# Substitutions in a nanobody against the IS66 accessory protein TnpB

The target was the IS66 family insertion sequence element accessory protein TnpB, from Spirochaetales.

Target sequence: MFFDYDSYSYYVRPGFTDARKSFRTLSCIVDEEMNLDSRAKAMFIFCNKARNTLKILVWDNGYWVLTKRLEKGSFAWPSNDDEAISITKEDIKRIIQGEDIFRRLPQMARKIIY

Starting nanobody, numbered sequentially along the chain: EVQLVESGGGLVQAGGSLRLSCAASGFTVSTAAMYWYRQAPGKEREWVAAINSSGYPSYADSVKGRFTISRDNSKNTVYLQMNSLKPEDTAVYYCNVVAPLGGRYPQQYWGQGTQVTVSS

The predicted pose of the binder on its target:
Amino acid sequence: MFFDYDSYSYYVRPGFTDARKSFRTLSCIVDEEMNLDSRAKAMFIFCNKARNTLKILVWDNGYWVLTKRLEKGSFAWPSNDDEAISITKEDIKRIIQGEDIFRRLPQMARKIIY
Amino acid sequence: EVQLVESGGGLVQAGGSLRLSCAASGFTVSTAAMYWYRQAPGKEREWVAAINSSGYPSYADSVKGRFTISRDNSKNTVYLQMNSLKPEDTAVYYCNVVAPLGGRYPQQYWGQGTQVTVSS
């Protein structure tokens, strides 16, 4: 692993993000739309509309974009109406392994990840 | 209302130590990511240290081994112990939180800053 995942904070952008976007566009979304610091000790997670691709933006002396595309299945992903969510390092490990950790959640259950 | 109040800054000789405090109100520090930043005159604000909601600390390379971030949940306070201080550490130090307060996204809040001056 290139990163000490235990040392980061994790934030998701609820709703869908065009997975073709570069780190420049993703960092602008974090800084300008989410009003968070894209250069903080944090990983920012995005999902495309098809829910088969995650991108993770992380700063480590430069921007990295980690991409995971599922060959089969899809991620359950919070809608545009959900609150922004902080997820745990264990959730990230499961996402990397292809688990559907976001199962079709009731809208209210997303608060648990805070 | 979220408030962050830094204290503990001052003038210190090179090689000395200071402990900064960030007293938080309006949220619980153990539910949020807490950060220390600094800004020297004429420079951009830069990240110094972080403690995530799980209590895991991390540091910028320039301060590793000299600075320690910690958290006292009973006092709702985050600390930055700064040892072996150098003139290059001279800056205003800011406490910052990213807290989940019911909006679409977690919100960033900043303290007023505390001045640290390290004389040679």

Every structure and binding effect described here was computed, and none should be taken as an experimental finding.

## Asn52Leu

We began in the binder's CDR2, where Asn52 hydrogen-bonded to the target backbone at Asp6 and Tyr8. Judged against the starting design, Asn52Leu was predicted to confer greatly diminished binding, and the variant could not be placed reliably on the target. Leucine is close to asparagine in size but has no amide, so the likely cost was leaving those backbone groups without a partner.

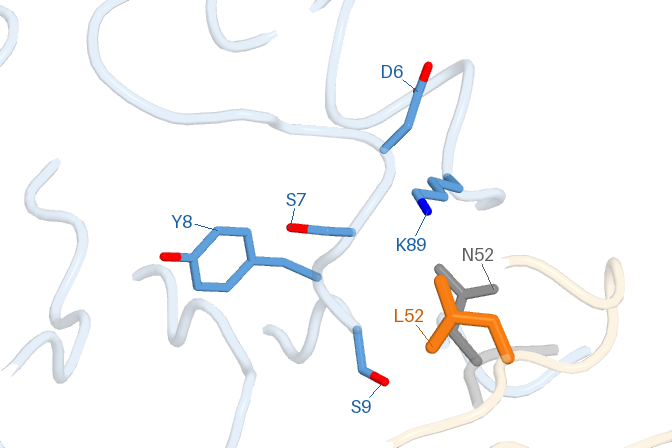
Asn52Leu, with the old side chain in gray, the new one in orange and target residues, including Asp6 and Tyr8, in blue. These views use one predicted model apiece and draw its polar contacts as dashes; the text follows the consensus of the predictions, so the two can differ.

## Tyr56His/Gly102His

Tyr56, also in CDR2, hydrogen-bonded to the target's Asp4 and lay against Asp4, Asp6 and Ser7. Gly102 in CDR3 had no lasting contact. Grafting Tyr56His/Gly102His onto the starting design left its predicted grip about the same, and neither substitution was kept.

His56 stayed against the target's Asp6 and Ser7, now bonding to the Asp6 backbone, while His102 found no steady partner. CDR3 gained contact with target Asp81 and lost some with Ala84. These exchanges may simply have balanced out.

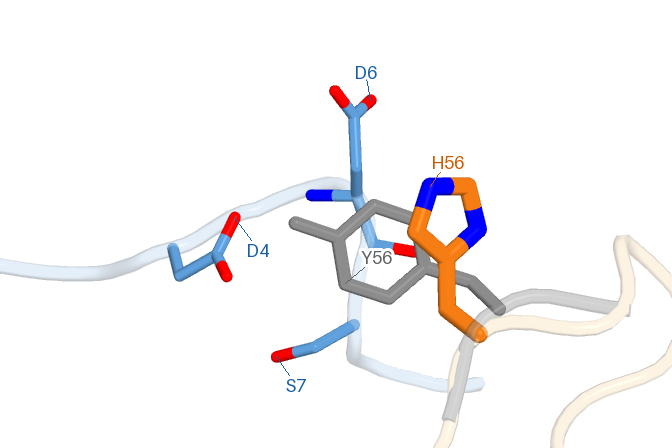
Tyr56His beside target residues Asp4, Asp6 and Ser7.

## Ala33Ser

In CDR1, Ala33 just grazed the target's strand residues Ser9 and Tyr11. For Ala33Ser, the prediction was weaker binding than the starting design.

The new hydroxyl did hydrogen-bond to target Ser9, but the binder's Arg104, Tyr105 and Pro106 all lost contact with target Ala84. A bond gained in one loop had apparently been paid for in another.

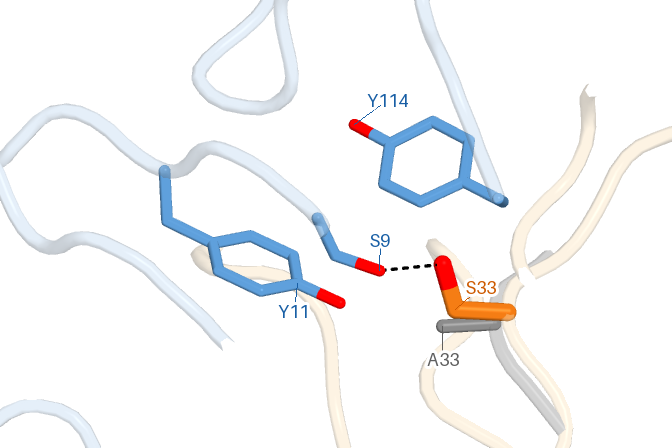
Ala33Ser with the target's Ser9, Tyr11 and Tyr114.

## Ala33Phe

Next, the same lightly touching alanine became phenylalanine. Compared with the starting design, Ala33Phe was expected to bind far less well, and no dependable arrangement of the complex emerged. A methyl group already reached the target's strand, so there was probably no room for a ring.

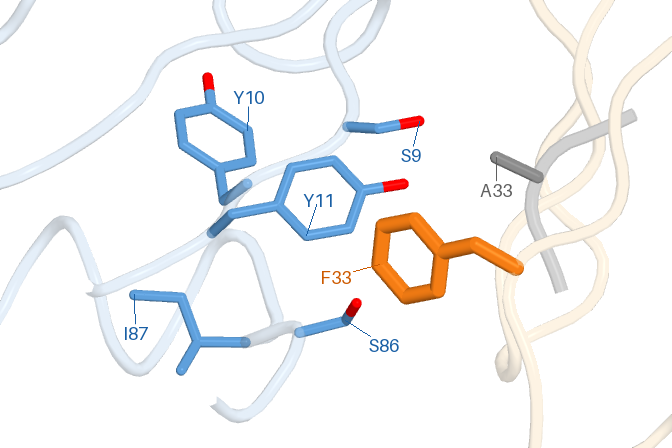
Ala33Phe near target residues Ser9, Tyr10 and Tyr11.

## Tyr35Leu/Gly102Pro

Tyr35 in CDR1 rested on the target's loop residue Ala40, while the binder's Gly102 had no regular partner. Putting Tyr35Leu/Gly102Pro into the starting design sharply loosened its modelled grip and left the binding geometry uncertain. Losing the phenol ring could have done this, as could stiffening CDR3 with proline, and this variant could not separate the two.

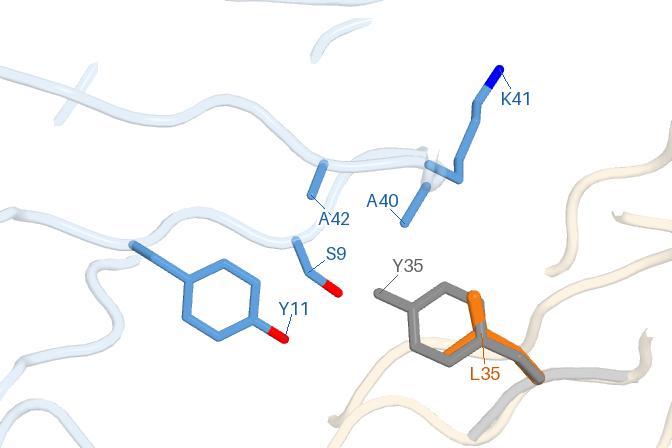
Tyr35Leu, overlaid on the earlier design's pose, with target Ala40, Lys41 and Ala42.

## Gly103Arg

Gly103 in CDR3 only brushed the target's Glu83 and Ala84. For Gly103Arg, the prediction was improved binding over the starting design, and this variant became the best design so far.

Curiously, the arginine made no steady contact. Elsewhere, binder Tyr35 gained a hydrogen bond to the target's Lys41 backbone, Tyr37 settled against target Asp37, and binder Asp61 bonded to target Asn61. Some contacts with the target's Asp4, Leu36 and Ala84 were lost. A positive charge may have suited the acidic target loop of Asp81, Asp82 and Glu83, though no direct contact showed this.

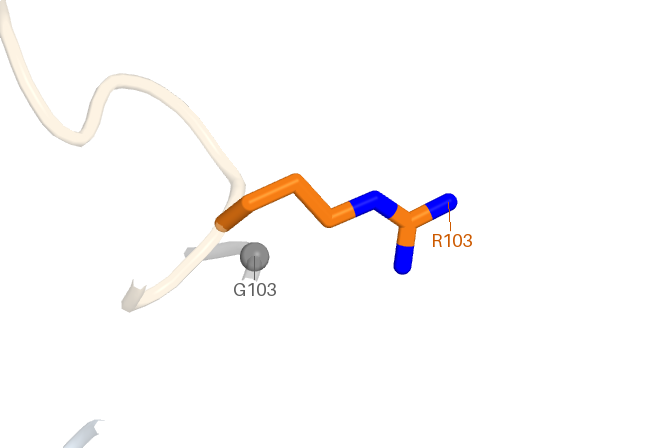
Gly103Arg, with no target residue close enough to be drawn.

## Ala33Tyr

With Arg103 in place, we returned to binder Ala33, at the edge of the target's Ser9 and Tyr11. Judged against the best design so far, Ala33Tyr was predicted to bind much more weakly, with no trustworthy placement. As with phenylalanine, crowding was the likely cause, and a hydroxyl on the ring offered no rescue.

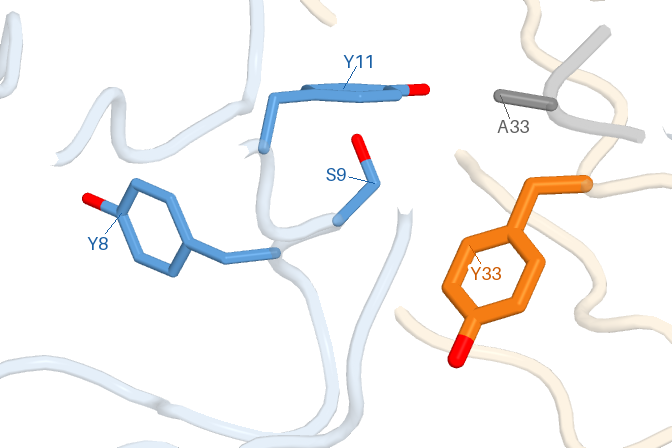
Ala33Tyr alongside the target's Tyr8, Ser9 and Tyr11.

## Ser58Arg

Ser58 in CDR2 hydrogen-bonded to the target's Ser7 backbone and leaned on Lys41. Grafting Ser58Arg onto the best design so far greatly weakened its computed hold, and the complex had no well-defined structure. Arginine would have brought both bulk and positive charge up to the target's lysine, and either could have been unwelcome.

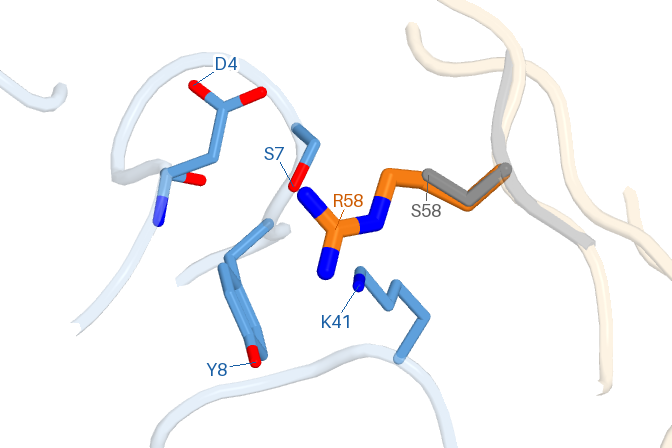
Ser58Arg, superimposed on the earlier design's pose, near target Ser7, Tyr8 and Lys41.

## Val98Ile

Val98 in CDR3 sat against the ring of target Tyr11. For Val98Ile, predicted binding fell far below the best design so far, and the nanobody's position became unreliable. Isoleucine adds only one carbon, which suggested that this spot was already full.

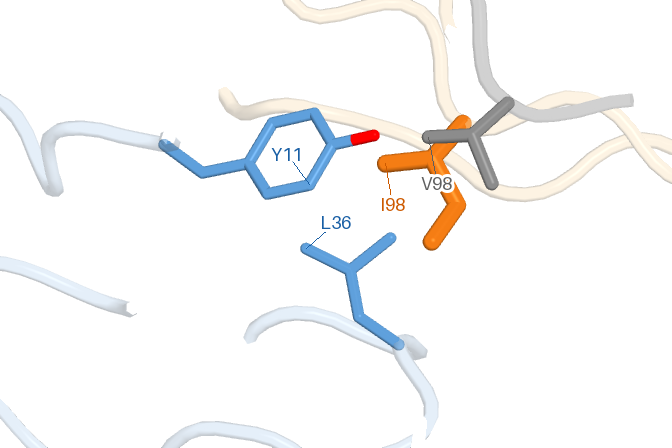
Val98Ile with the target's Tyr11 and Leu36.

## Tyr56Ser/Ser58Gly

Both substitutions lay in CDR2, where Tyr56 now rested on target Asp6, and Ser58 touched Lys41 and bonded to the Ser7 backbone. Judged against the best design so far, Tyr56Ser/Ser58Gly was predicted to confer improved binding, and both were carried forward.

Ser56 lay against the target's Ser7, while Gly58 hardly reached Lys41. Smaller residues may have let CDR2 sit more comfortably against the short helical stretch at target Asp6 and Ser7. Neither substitution was tested alone, so the credit belonged to the pair.

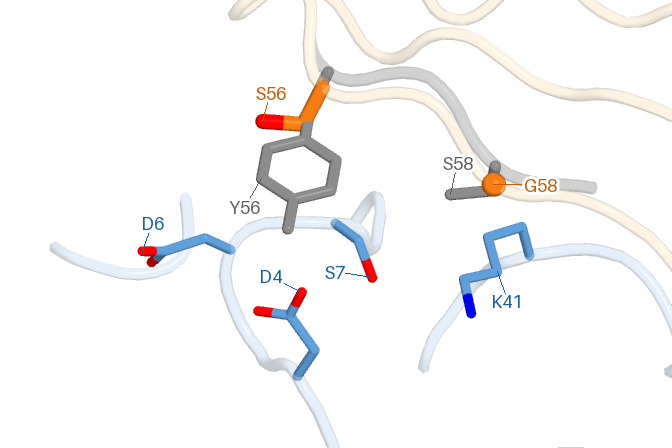
Tyr56Ser/Ser58Gly with target residues Asp4, Asp6, Ser7 and Lys41.

## Pro106Val

Pro106 in CDR3 also lay against the target's Tyr11. Introducing Pro106Val into the best design so far was predicted to loosen its grip severely, and no credible complex was obtained. Valine is similarly nonpolar, but it lacks the ring that restrains proline's backbone, so the shape of CDR3 may have been what suffered.

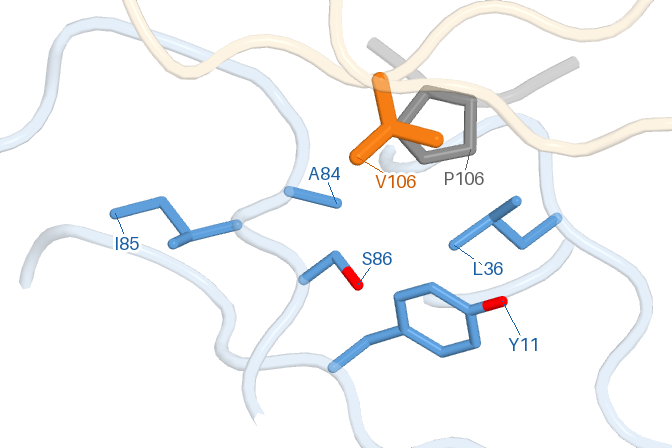
Pro106Val near the target's Tyr11, Leu36 and Ala84.

## Gln108Phe

Further along CDR3, Gln108 hydrogen-bonded to the target's Asn35 backbone and nestled against Leu36. For Gln108Phe, the expectation was much weaker binding than the best design so far, with the orientation left unresolved. A ring might suit a neighbouring leucine, but it cannot make the backbone bond, and its bulk may have added to the problem.

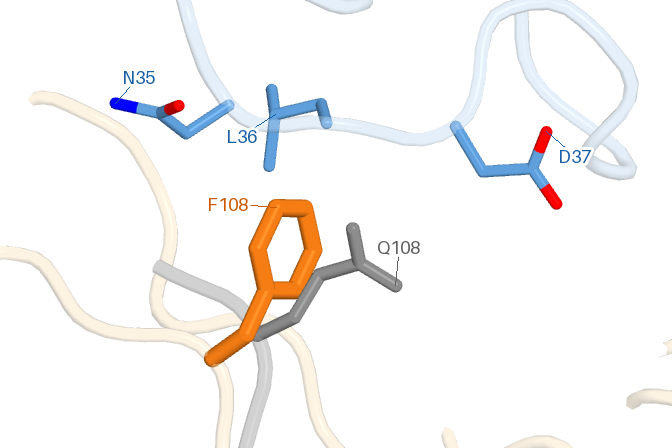
Gln108Phe, laid onto the earlier design's pose, beside target Asn35, Leu36 and Asp37.

## Asn52Tyr

Binder Asn52 still held the target backbone at Asp6 and Tyr8. Set against the best design so far, Asn52Tyr conferred a large predicted loss of binding, without a settled placement. Tyrosine can hydrogen-bond, but its hydroxyl lies much farther out. Together with leucine, it pointed to a need for a short polar group here.

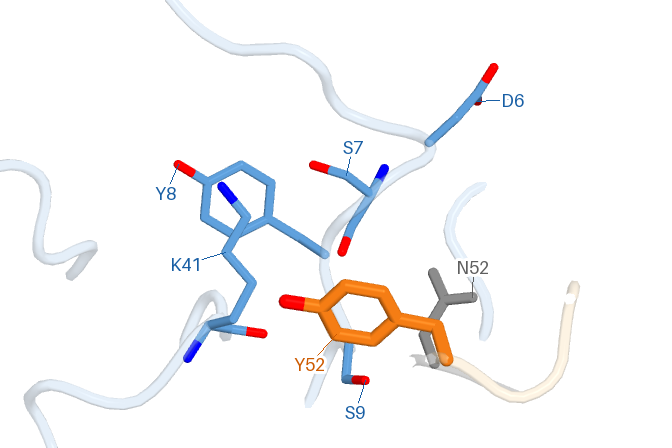
Asn52Tyr, overlaid on the earlier design's pose, with the target's Asp6, Ser7 and Tyr8.

## Val98Ala

This time the binder's Val98, still against target Tyr11, became alanine. Grafting Val98Ala onto the best design so far improved its predicted grip, and the substitution was kept.

Ala98 only skimmed the target's Tyr11 and Leu36, and the nanobody shifted. Its Gln107 came to rest on target Asn35 and Leu36, while Tyr105 left target Ala84 and Pro106 left Tyr11. Removing bulk probably let CDR3 settle differently, which fitted the opposite result with the larger isoleucine.

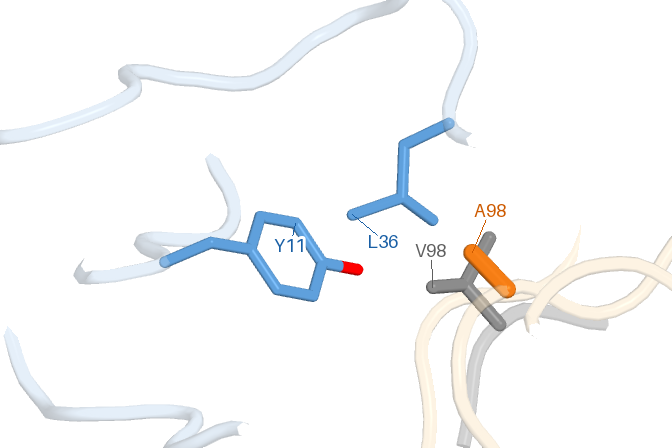
Val98Ala beside target residues Tyr11 and Leu36.

## Tyr35Phe

By now, binder Tyr35 lay against the target's Ala40 and Lys41 and hydrogen-bonded to the Lys41 backbone. For Tyr35Phe, computed binding was far weaker than in the best design so far.

Phe35 retained only the contact with target Ala40. The nanobody moved, and its Trp47 lost a bond to the target's Arg39 backbone. New contacts with target Asp37, Asn61 and Asp81 did not compensate. Since only the hydroxyl had been removed, its backbone bond appeared to be an important anchor.

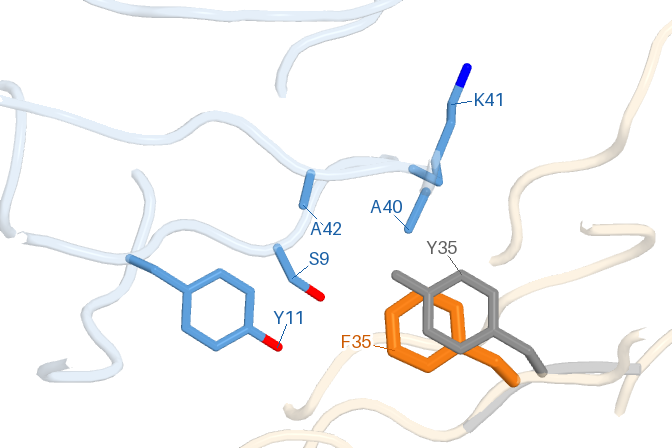
Tyr35Phe near the target's Ala40, Lys41 and Ala42.

## Tyr35His

The same tyrosine, with its hold on target Ala40 and Lys41, was then replaced by histidine. Judged against the best design so far, Tyr35His was predicted to confer greatly diminished binding, and its placement was uncertain. Histidine is aromatic and polar but shorter, so it probably could not reach the backbone as the hydroxyl had.

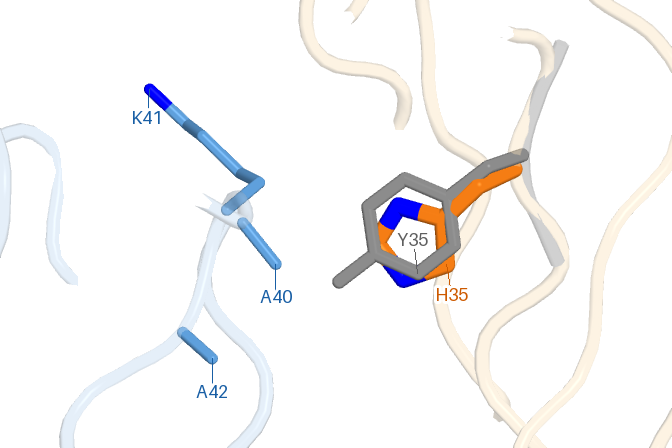
Tyr35His, superimposed on the earlier design's pose, with target Ala40, Lys41 and Ala42.

## Arg103Met

In the best design so far, Arg103 had found partners. It hydrogen-bonded to the target backbone at Asn80 and Asp82 and lay along Asp81, Glu83 and Ala84. Introducing Arg103Met drastically loosened the modelled grip, and no reliable complex formed. Methionine is also long and flexible, so the missing charge and hydrogen-bond donors were the likely explanation.

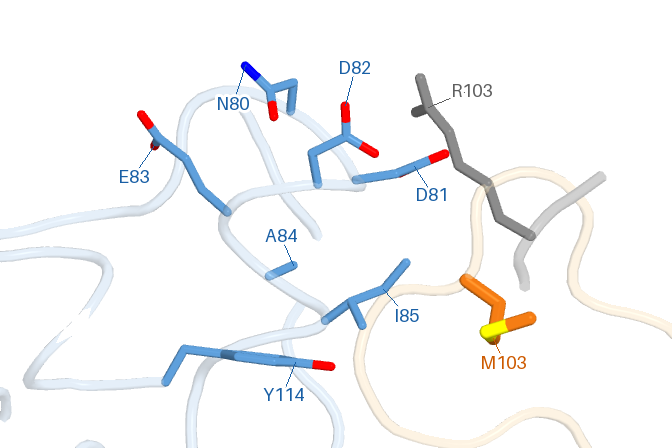
Arg103Met beside the target loop from Asn80 to Ile85.

## Ala33Arg/Ser56Lys

Binder Ala33 remained in light contact with target Ser9 and Tyr11, and Ser56 now bonded to the target's Asp6 backbone. For Ala33Arg/Ser56Lys, predicted binding was far below the best design so far, with no convincing orientation. Arginine at 33 fitted the earlier pattern of crowding, but lysine could also have disrupted the bond at 56, so neither could be blamed alone.

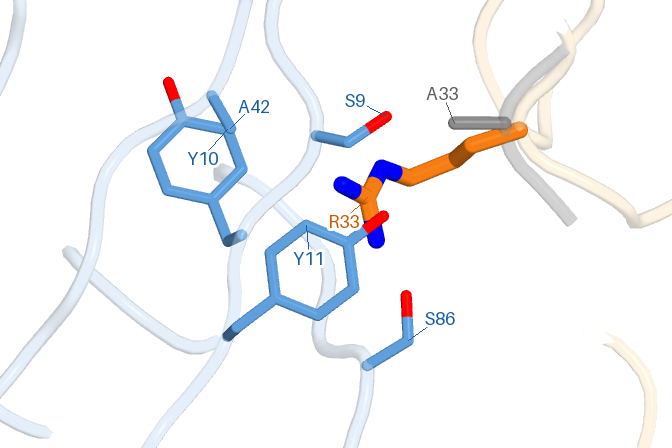
Ala33Arg, laid onto the earlier design's pose, near target Ser9, Tyr10 and Tyr11.

## Arg103Gly

Here binder Arg103, lying along the target loop from Asn80 to Ala84, reverted to glycine. Compared with the best design so far, Arg103Gly was expected to confer much weaker binding.

Glycine made no lasting contact and the nanobody shifted. Its Gln107 lost the target's Asn35 and Leu36, and Gln108 lost its bond to the Asn35 backbone. The arginine therefore seemed to steady other parts of CDR3 as well.

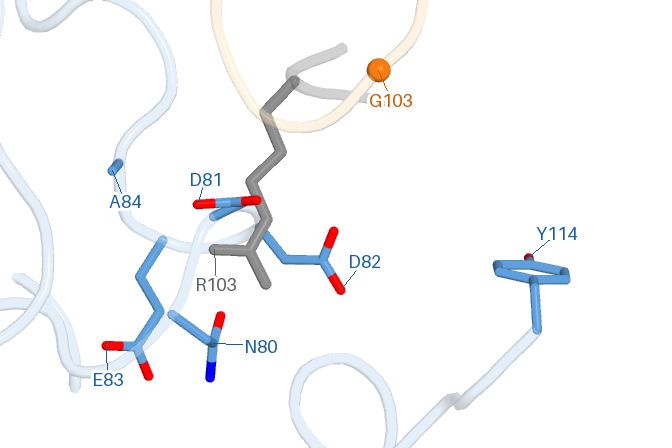
Arg103Gly with target residues Asn80 through Ala84.

## What the predictions favored against TnpB

The best design overall carried Tyr56Ser/Ser58Gly/Val98Ala/Gly103Arg. It was predicted to bind far better than the starting nanobody, with a confidently modelled interface.

Final sequence: EVQLVESGGGLVQAGGSLRLSCAASGFTVSTAAMYWYRQAPGKEREWVAAINSSGSPGYADSVKGRFTISRDNSKNTVYLQMNSLKPEDTAVYYCNVAAPLGRRYPQQYWGQGTQVTVSS

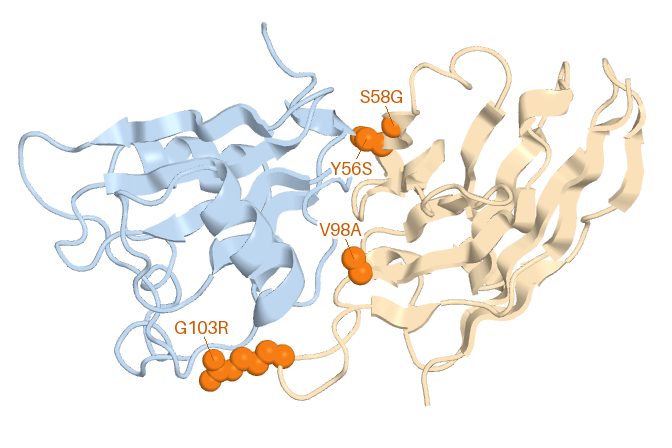
The final complex, with the target in pale blue, the binder in pale orange and the side chains that differ from the start as orange spheres.

Above all, the predictions favored polar side chains of the right length to reach the target's backbone. On the binder, these were Tyr35 for target Lys41, Asn52 for Asp6 and Tyr8, Gln108 for Asn35, and Arg103 for Asn80 and Asp82 in the acidic loop. Around them, binder Tyr37 bonded to target Asp37, Trp47 held Arg39 through Lys41, Ala50 met Lys41, and Gln107 lay on Asn35 and Leu36, although none of those binder positions was varied.

They also favored small residues where the surfaces came close: alanine at binder positions 33 and 98, facing target Tyr11, and serine with glycine at 56 and 58. Proline at 106 was preferred to valine, perhaps for loop shape.

What they argued against was extra bulk at binder positions 33 and 98, arginine at 58 beside target Lys41, and any replacement, however similar in size or shape, that gave up the backbone hydrogen bonds at 35, 52, 103 or 108.